The target is a bacterial DUF4160 domain-containing protein.

Target sequence: MKEWKIELPLELSKELEECCEMGPIIDDNELRFLTEEVVDRIKGLKIEIFSNEHPPPHFRVCYSGECNNFTIKDCEALNGNALSSYFRNIKKWHKKNKDLLISFWNKKRPEDCVVGEYRE

Starting minibinder sequence: SEKEREILRRLAKRNMREYEKKYGKKLDSEKTLGEALFINRYLLKAARQGITDPKKLEKEILDLYKKNNVLIQAGIKEMLPDMIDDIIEYAKQ

Predicted structure:
Amino acid sequence: MKEWKIELPLELSKELEECCEMGPIIDDNELRFLTEEVVDRIKGLKIEIFSNEHPPPHFRVCYSGECNNFTIKDCEALNGNALSSYFRNIKKWHKKNKDLLISFWNKKRPEDCVVGEYRE
Amino acid sequence: SEKEREILRRLAKRNMREYEKKYGKKLDSEKTLGEALFINRYLLKAARQGITDPKKLEKEILDLYKKNNVLIQAGIKEMLPDMIDDIIEYAKQ
């Protein structure tokens, strides 16, 4: 199945990367512990927006060698437990950046993409 | 790299031992080491990008903690100047 994707600008990816590098959020008070194991993970966070031939588009987060896909609407994980330690970090970032995700896809989706703008 | 990671770890542990000797206080070794390693990696990345002003680096670390609503572990503020000097010197190699 064909996939069309765009990569978010570094400034958006860097914000989530910095959030994740400060450790997984473990409770509703945003408590974090920076253990040696957490800090020793391979760094490098990437965010993509993608679609196959069937709408809607989704966003993908790759961090420390793991990737998961998330719905743009509610930030629900689509690929099981990959990155589950960071789901709260990703949801916090999504709440702040959802409109920018939508705007970026609608403006920059690949020219040959058969899927149109994302509308809720 | 693995060797670089171990060097950063040894530098962090040295700063923690020096703090404990100077102030006669024990640190939470697990949490403080994690934060010190995070800080050392941030500092090394910044130094390799040419950012080496100690006051700017200290402010950036503290601002990053505030931005993320993280309470800084006891001893980290006192260690920061020496940590910064150590990492800037290491980055010259």
């Amino acid at each position: 199945m064909k996939e069309w994707k765009i990569e978010l600008p570094l400034e958006l990816s860097k914000e989530l990367e910095e959030c994740c590098e400060m450790g997984p959020i473990i409770d509703d008070n945003e408590l974090r512990f920076l253990t040696e194991e957490v800090v020793d993970r391979i760094k490098g966070l990437k965010i993509e927006i993608f679609s196959n031939e069937h709408p809607p588009p989704h966003f993908r987060v790759c961090y420390s060698g793991e990737c998961n896909n998330f719905t743009i609407k509610d930030c629900e994980a689509l690929n099981g437990n990959a990155l589950s330690s960071y789901f709260r970090n990703i949801k916090k970032w999504h709440k702040k950046n959802k409109d920018l995700l939508i705007s970026f896809w609608n403006k920059k989706r690949p020219e040959d993409c058969v899927v149109g703008e994302y509308r809720e | 790299s693995e060797k670089e990671r171990e060097i950063l770890r040894r530098l962090a542990k040295r700063n923690m031992r020096e703090y404990e000797k100077k102030y006669g206080k024990k640190l939470d070794s697990e949490k403080t080491l994690g934060e010190a390693l995070f800080i050392n990696r941030y500092l090394l990345k910044a130094a390799r990008q040419g950012i080496t002003d100690p006051k700017k680096l200290e402010k950036e670390i503290l601002d990053l903690y505030k931005k993320n609503n993280v309470l800084i572990q006891a001893g980290i503020k006192e260690m920061l100047p020496d940590m910064i000097d150590d990492i800037i010197e290491y980055a010259k190699q």

All structures here, and every rise or fall in binding, come from computation and have not been checked by experiment.

What does lysine in place of Leu37 do, in the binder's second helix? The starting design, our first reference, has no reliable position on the target, so the leucine has no contacts to describe.

Result: Predicted affinity rises sharply, and this design becomes the reference. Lys37 lies against the target's Glu36 and forms salt bridges with both Glu36 and Asp40. A positive charge probably anchors the helix at an acidic patch where leucine had little to offer.

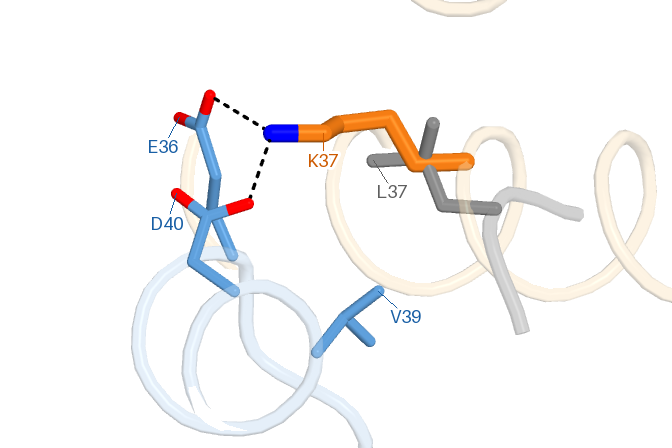
Lysine in place of Leu37 near Glu36, Val39 and Asp40, with the old side chain gray, the new one orange and target residues blue. Only one of the repeated predictions is pictured each time, with dashes for its possible hydrogen bonds; some don't hold up in repeat predictions, and the text doesn't count them.

Now take two changes in that helix: what of glutamine in place of Glu30 and methionine in place of Arg41? Glu30 shares a backbone hydrogen bond with the target's Glu36, whose like charge is close by. Arg41 forms a salt bridge with the target's Asp40, rests on Val39 and hydrogen-bonds to its backbone.

Result: Predicted affinity is about the same, and neither change is kept. Gln30 retains the backbone bond without the charge, while Met41 gives up arginine's contacts to rest on the target's Ile42. Gains and losses may cancel.

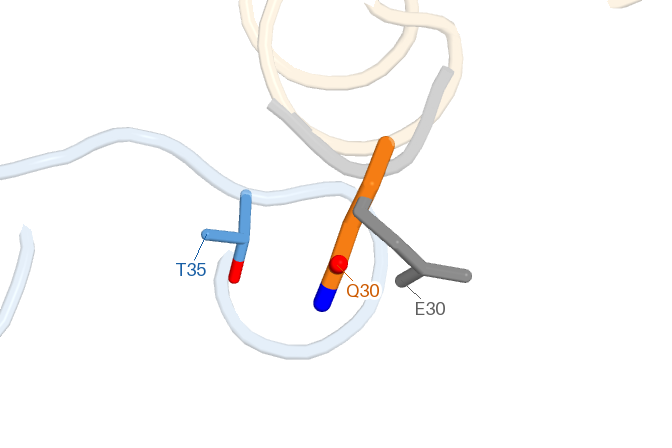
Glutamine in place of Glu30, with the target's Thr35.

How does the binder fare with leucine in place of Lys31 and serine in place of Asn68? Lys31 leans on the target's Phe33. Asn68, in the third helix, touches the target's Met22 and makes a backbone hydrogen bond to Arg32.

Result: The pair ranks far lower and is dropped. The binder no longer has a dependable placement. Either shorter side chain could have removed needed support, and this round cannot say which.

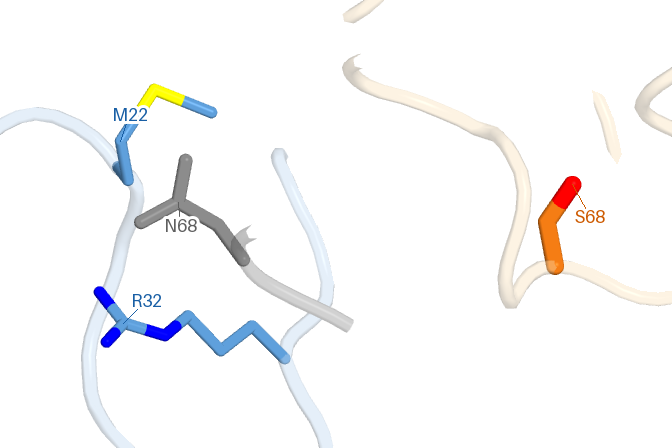
Serine in place of Asn68, overlaid on the earlier pose, with the target's Met22 and Arg32.

What about tryptophan in place of Phe38 together with tyrosine in place of Leu71? Phe38, in the second helix, sits among the target's Met22, Leu34, Val39 and Ile42. Leu71, in a loop, contacts the target's Phe33 and pairs backbone to backbone with Arg32.

Result: Predicted affinity is much higher, and both changes enter the reference. Trp38 keeps those nonpolar neighbors except Ile42 and adds a hydrogen bond to the backbone of the target's Glu21. Tyr71 preserves leucine's contacts. The larger rings plausibly cover more nonpolar surface, and tryptophan brings a hydrogen-bond donor, but the credit belongs to the pair.

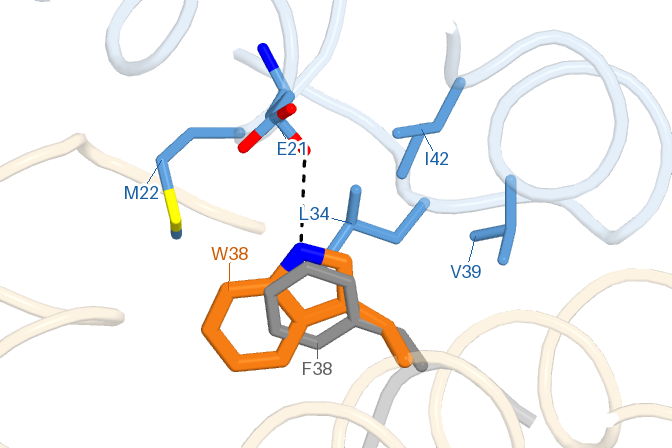
Tryptophan in place of Phe38, with the target's Glu21, Met22, Leu34, Val39 and Ile42.

Is phenylalanine in place of both Trp38 and Tyr71 equivalent? Trp38 holds the target's Glu21 backbone, Met22, Leu34 and Val39, while Tyr71 meets Arg32 and Phe33.

Result: Predicted affinity falls, so the reference stands. Phe38 loses the bond to Glu21 and the contact with Val39, whereas Phe71 keeps tyrosine's partners and adds the target's Leu31. That suggests position 38 as the source of the loss, though neither change is tested alone.

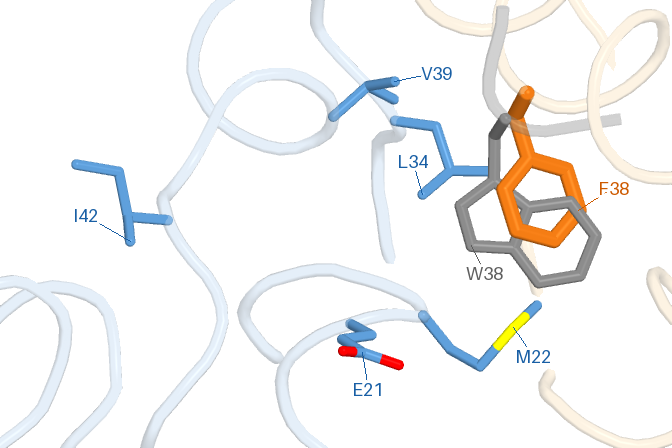
Phenylalanine in place of Trp38, with the target's Glu21, Met22, Leu34, Val39 and Ile42.

What happens with glutamate in place of Asn68? The asparagine now lies against the target's Met22 and Arg32, with a backbone hydrogen bond to the latter.

Result: The change is computed to be unfavorable and is set aside. Glu68 gains a salt bridge with Arg32 and keeps the backbone bond, but no longer packs against that arginine. Perhaps holding a charge beside nonpolar Met22 costs more than the bridge returns.

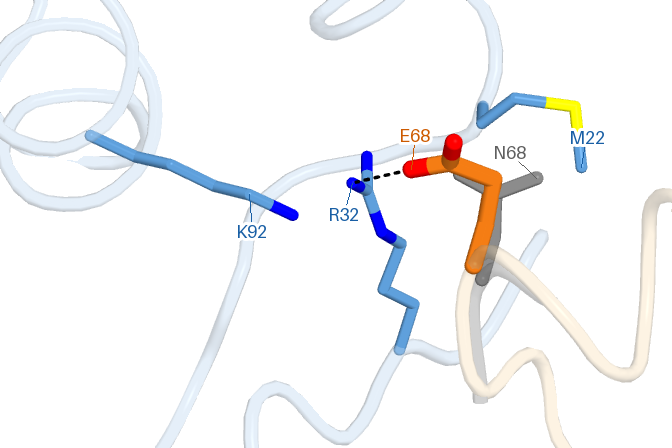
Glutamate in place of Asn68, with the target's Met22, Arg32 and Lys92.

Where do histidine in place of Glu30 and valine in place of Trp38 lead? The binder's Glu30 touches the target's Thr35, bonds to the Glu36 backbone and sits near negatively charged Glu37. Trp38 occupies the patch formed by the target's Met22, Leu34 and Val39, bonded to Glu21.

Result: Predicted affinity falls steeply, and both are discarded. The binder shifts: His30 has no lasting contact, Val38 meets the target's Leu34, Thr35 and Glu36, and the salt bridge from binder Arg9 to Glu36 disappears. Valine is probably too small to stand in for tryptophan, although histidine may contribute.

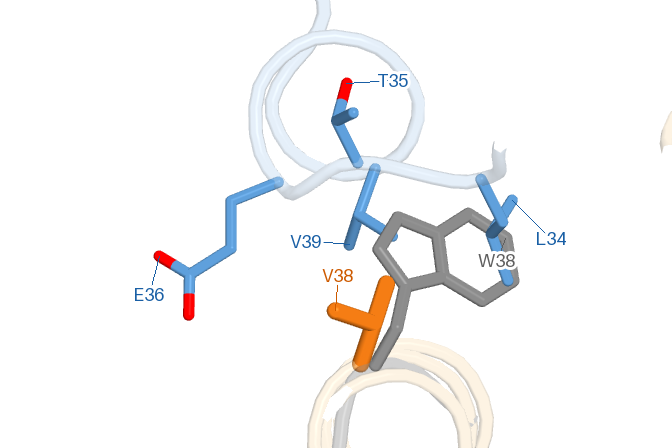
Valine in place of Trp38, with the old binder overlaid on the new pose and the target's Leu34, Thr35, Glu36 and Val39.

And serine in place of Glu30, on its own? Recall that this glutamate contacts the target's Thr35 and the Glu36 backbone, close to Glu37.

Result: Predicted affinity rises, and Ser30 joins the reference. Serine makes no persistent contact with the target, while the binder's Arg41 gains a salt bridge to the target's Glu21. Relief of charge repulsion is a likely contributor. Glutamine and histidine also removed the charge, but each came with a second change that may have masked a benefit.

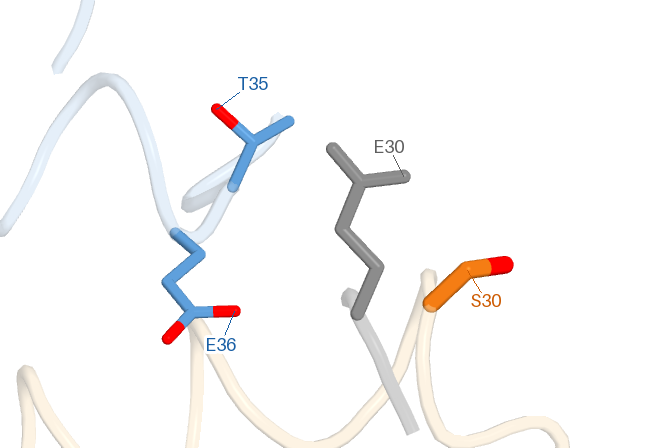
Serine in place of Glu30, with the target's Thr35 and Glu36.

What follows from glutamine in place of Arg9 and threonine in place of Val70? Arg9 reaches from the first helix to a salt bridge with the target's Glu36. Val70, in the loop, rests on the target's Arg32 and Leu34.

Result: This variant ranks far lower and goes no further. Thr70 keeps valine's partners, but Gln9 has no stable contact, and the binder's Lys37 loses its bridge to the target's Asp40. A weakened hold on the acidic patch is the likelier cause, though threonine is not cleared.

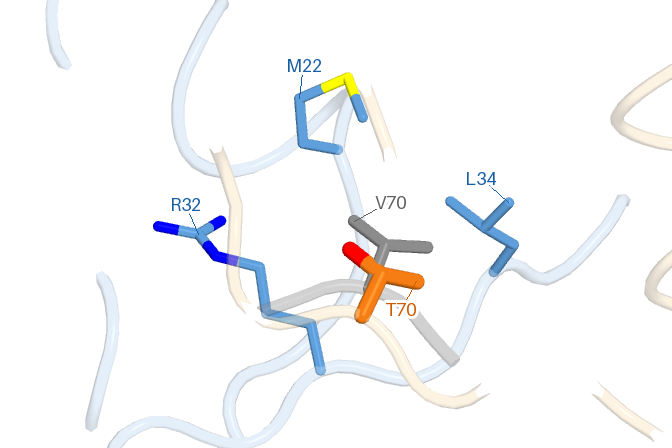
Threonine in place of Val70, with the target's Met22, Arg32 and Leu34.

How does lysine in place of Arg41 compare? The arginine forms a salt bridge with the target's Glu21 and lies along Ile42.

Result: Predicted affinity is lower, and arginine stays. Lys41 makes no bridge and only grazes Ile42. Charge alone is apparently insufficient; arginine's reach and broad, flat tip may let it engage both partners.

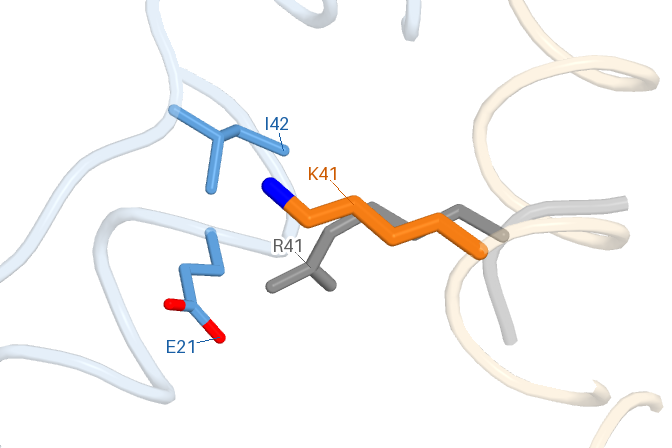
Lysine in place of Arg41, with the target's Glu21 and Ile42.

What does glutamine in place of Arg9 do by itself? The arginine's contact is its salt bridge to the target's Glu36.

Result: The change is computed to be strongly unfavorable and is not kept. Gln9 hardly reaches Glu36, and the binder's Leu33 also loses hold of that residue. So this change suffices for a large loss without threonine at 70, probably because a shorter, neutral side chain cannot replace the ion pair.

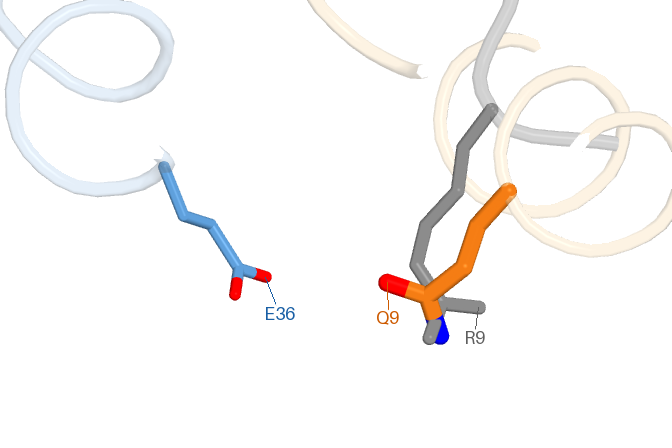
Glutamine in place of Arg9, with the target's Glu36.

Consider aspartate in place of Tyr71: what would you expect? Tyrosine lies on the target's Phe33 and pairs with the backbone of Arg32.

Result: Predicted affinity falls a long way, so Tyr71 remains. No trustworthy bound arrangement emerges. Leucine, tyrosine and phenylalanine could all cover Phe33, and a small charged group is presumably a poor partner for that ring.

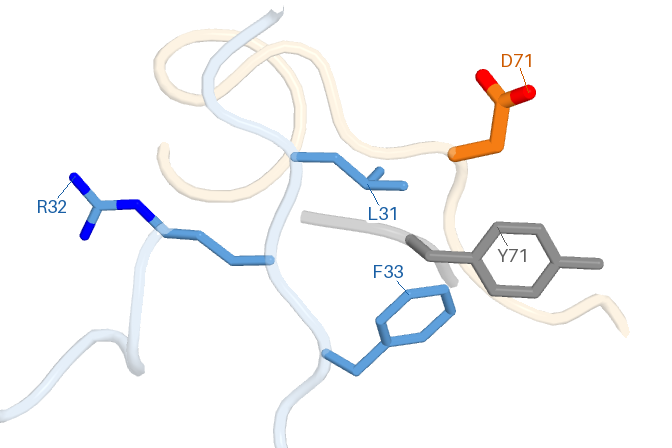
Aspartate in place of Tyr71, overlaid on the earlier pose, with the target's Leu31, Arg32 and Phe33.

What about phenylalanine in place of Arg41, the residue spanning the target's Glu21 and Ile42?

Result: Predicted affinity is essentially unchanged, and the reference keeps arginine. Phe41 settles against the target's Val39 and Ile42, while the binder's Lys45 takes over the salt bridge to Glu21. Nonpolar contact and a substitute ion pair seem to make up for what is lost.

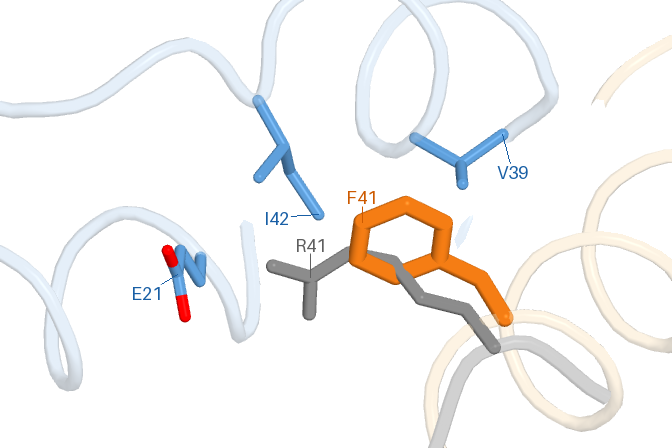
Phenylalanine in place of Arg41, with the target's Glu21, Val39 and Ile42.

How about methionine in place of Gln73? This loop glutamine just brushes the target's Phe33.

Result: The design ranks about level with the reference and is not adopted. Met73 finds no regular partner on the target, suggesting that this position is too peripheral for a nonpolar side chain to help.

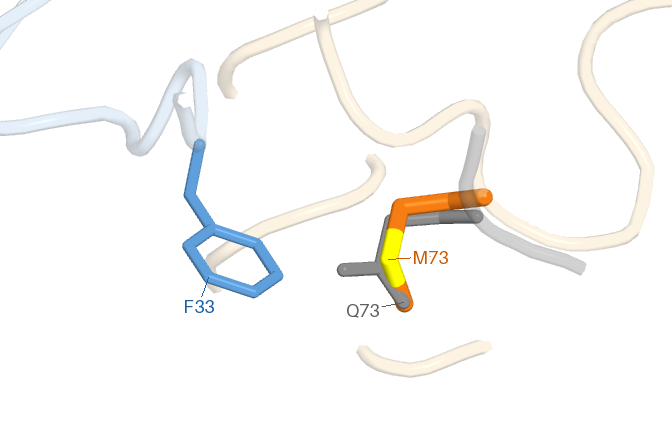
Methionine in place of Gln73, with the target's Phe33.

What comes of histidine in place of Leu33 and tryptophan in place of Gly34, both in the second helix? Leu33 presses on the target's Glu36, and Gly34 lightly touches the target's Leu34, Thr35, Glu36 and Val39.

Result: Predicted affinity is far lower, and both changes are dropped. The binder cannot be placed with confidence. A glycine near four target residues probably marks a close approach with no room for tryptophan, though losing leucine may also matter.

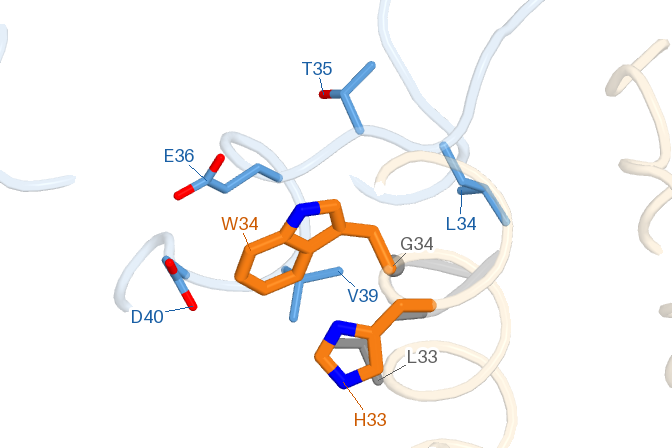
Tryptophan in place of Gly34 and histidine in place of Leu33, with the target's Leu34, Thr35, Glu36, Val39 and Asp40.

What is the effect of tyrosine in place of Lys37? Lysine lies against the target's Glu36 and pairs its charge with Glu36 and Asp40.

Result: Predicted affinity falls, and lysine is retained. Tyr37 rests on the target's Glu36 and Val39 and hydrogen-bonds to Asp40, but that seems a poor exchange for two salt bridges. Like the original leucine, it leaves the acidic pair without lysine's countercharge.

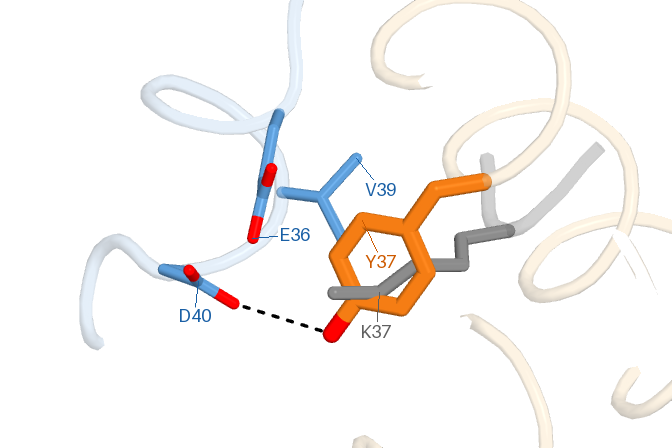
Tyrosine in place of Lys37, with the target's Glu36, Val39 and Asp40.

What if tyrosine in place of Lys37 comes with arginine in place of Asn68? Lys37 bridges to the target's Glu36 and Asp40, while Asn68 nestles against Met22 and Arg32.

Result: The combination is computed to be highly unfavorable and is rejected. There is no longer a credible pose. Since tyrosine alone cost less, Arg68 appears to add to the harm, perhaps by putting a bulky positive group beside the target's Arg32.

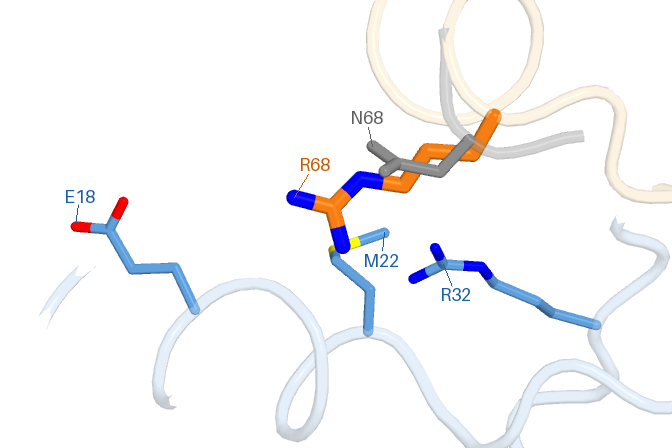
Arginine in place of Asn68, overlaid on the earlier pose, with the target's Glu18, Met22 and Arg32.

How does leucine in place of Arg41 fare? Again, arginine's partners are the target's Glu21 and Ile42.

Result: It ranks lower, leaving the reference as it was. Leu41 has no salt bridge and makes only glancing contact with the target's Val39 and Ile42. Across the variants here, those that lie firmly on Ile42 hold their ground, which suggests that this contact matters more than charge alone.

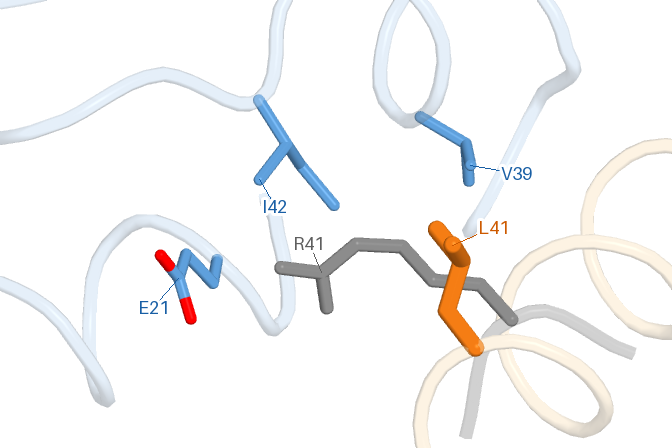
Leucine in place of Arg41, with the target's Glu21, Val39 and Ile42.

The best design overall carries Ser30, Lys37, Trp38 and Tyr71. Its predicted affinity is far higher than at the start, and its interface is modelled with confidence.

Final minibinder sequence: SEKEREILRRLAKRNMREYEKKYGKKLDSSKTLGEAKWINRYLLKAARQGITDPKKLEKEILDLYKKNNVYIQAGIKEMLPDMIDDIIEYAKQ

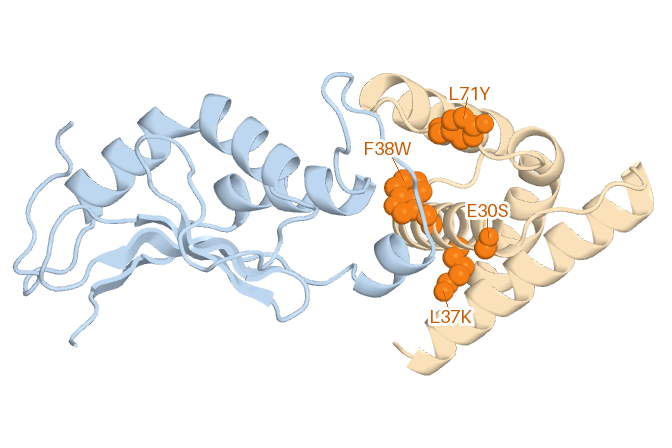
The final complex, with the target pale blue, the binder pale orange and side chains that differ from the start shown as orange spheres.

What, then, does this target want? At its acidic Glu36 and Asp40, the predictions favor long, positive side chains, Arg9 and Lys37, with a small neutral residue at binder position 30. On the nonpolar patch of Met22, Leu34 and Val39, they favor tryptophan at 38, which also bonds to the Glu21 backbone. Binder position 41 does best when it lies firmly on the target's Ile42, as arginine and phenylalanine do.

The target's stretch from Asn29 to Leu34 offers backbone hydrogen bonds, met by the binder's Glu35, Asn68, Asn69 and Tyr71. Here the predictions favor neutral asparagine at 68 and a large ring at 71 to cover Phe33. They argue against neutralizing positions 9 or 37, placing a charge at 68 or an acid at 71, and, less certainly because these changes came in pairs, shrinking Trp38 or adding bulk at Gly34.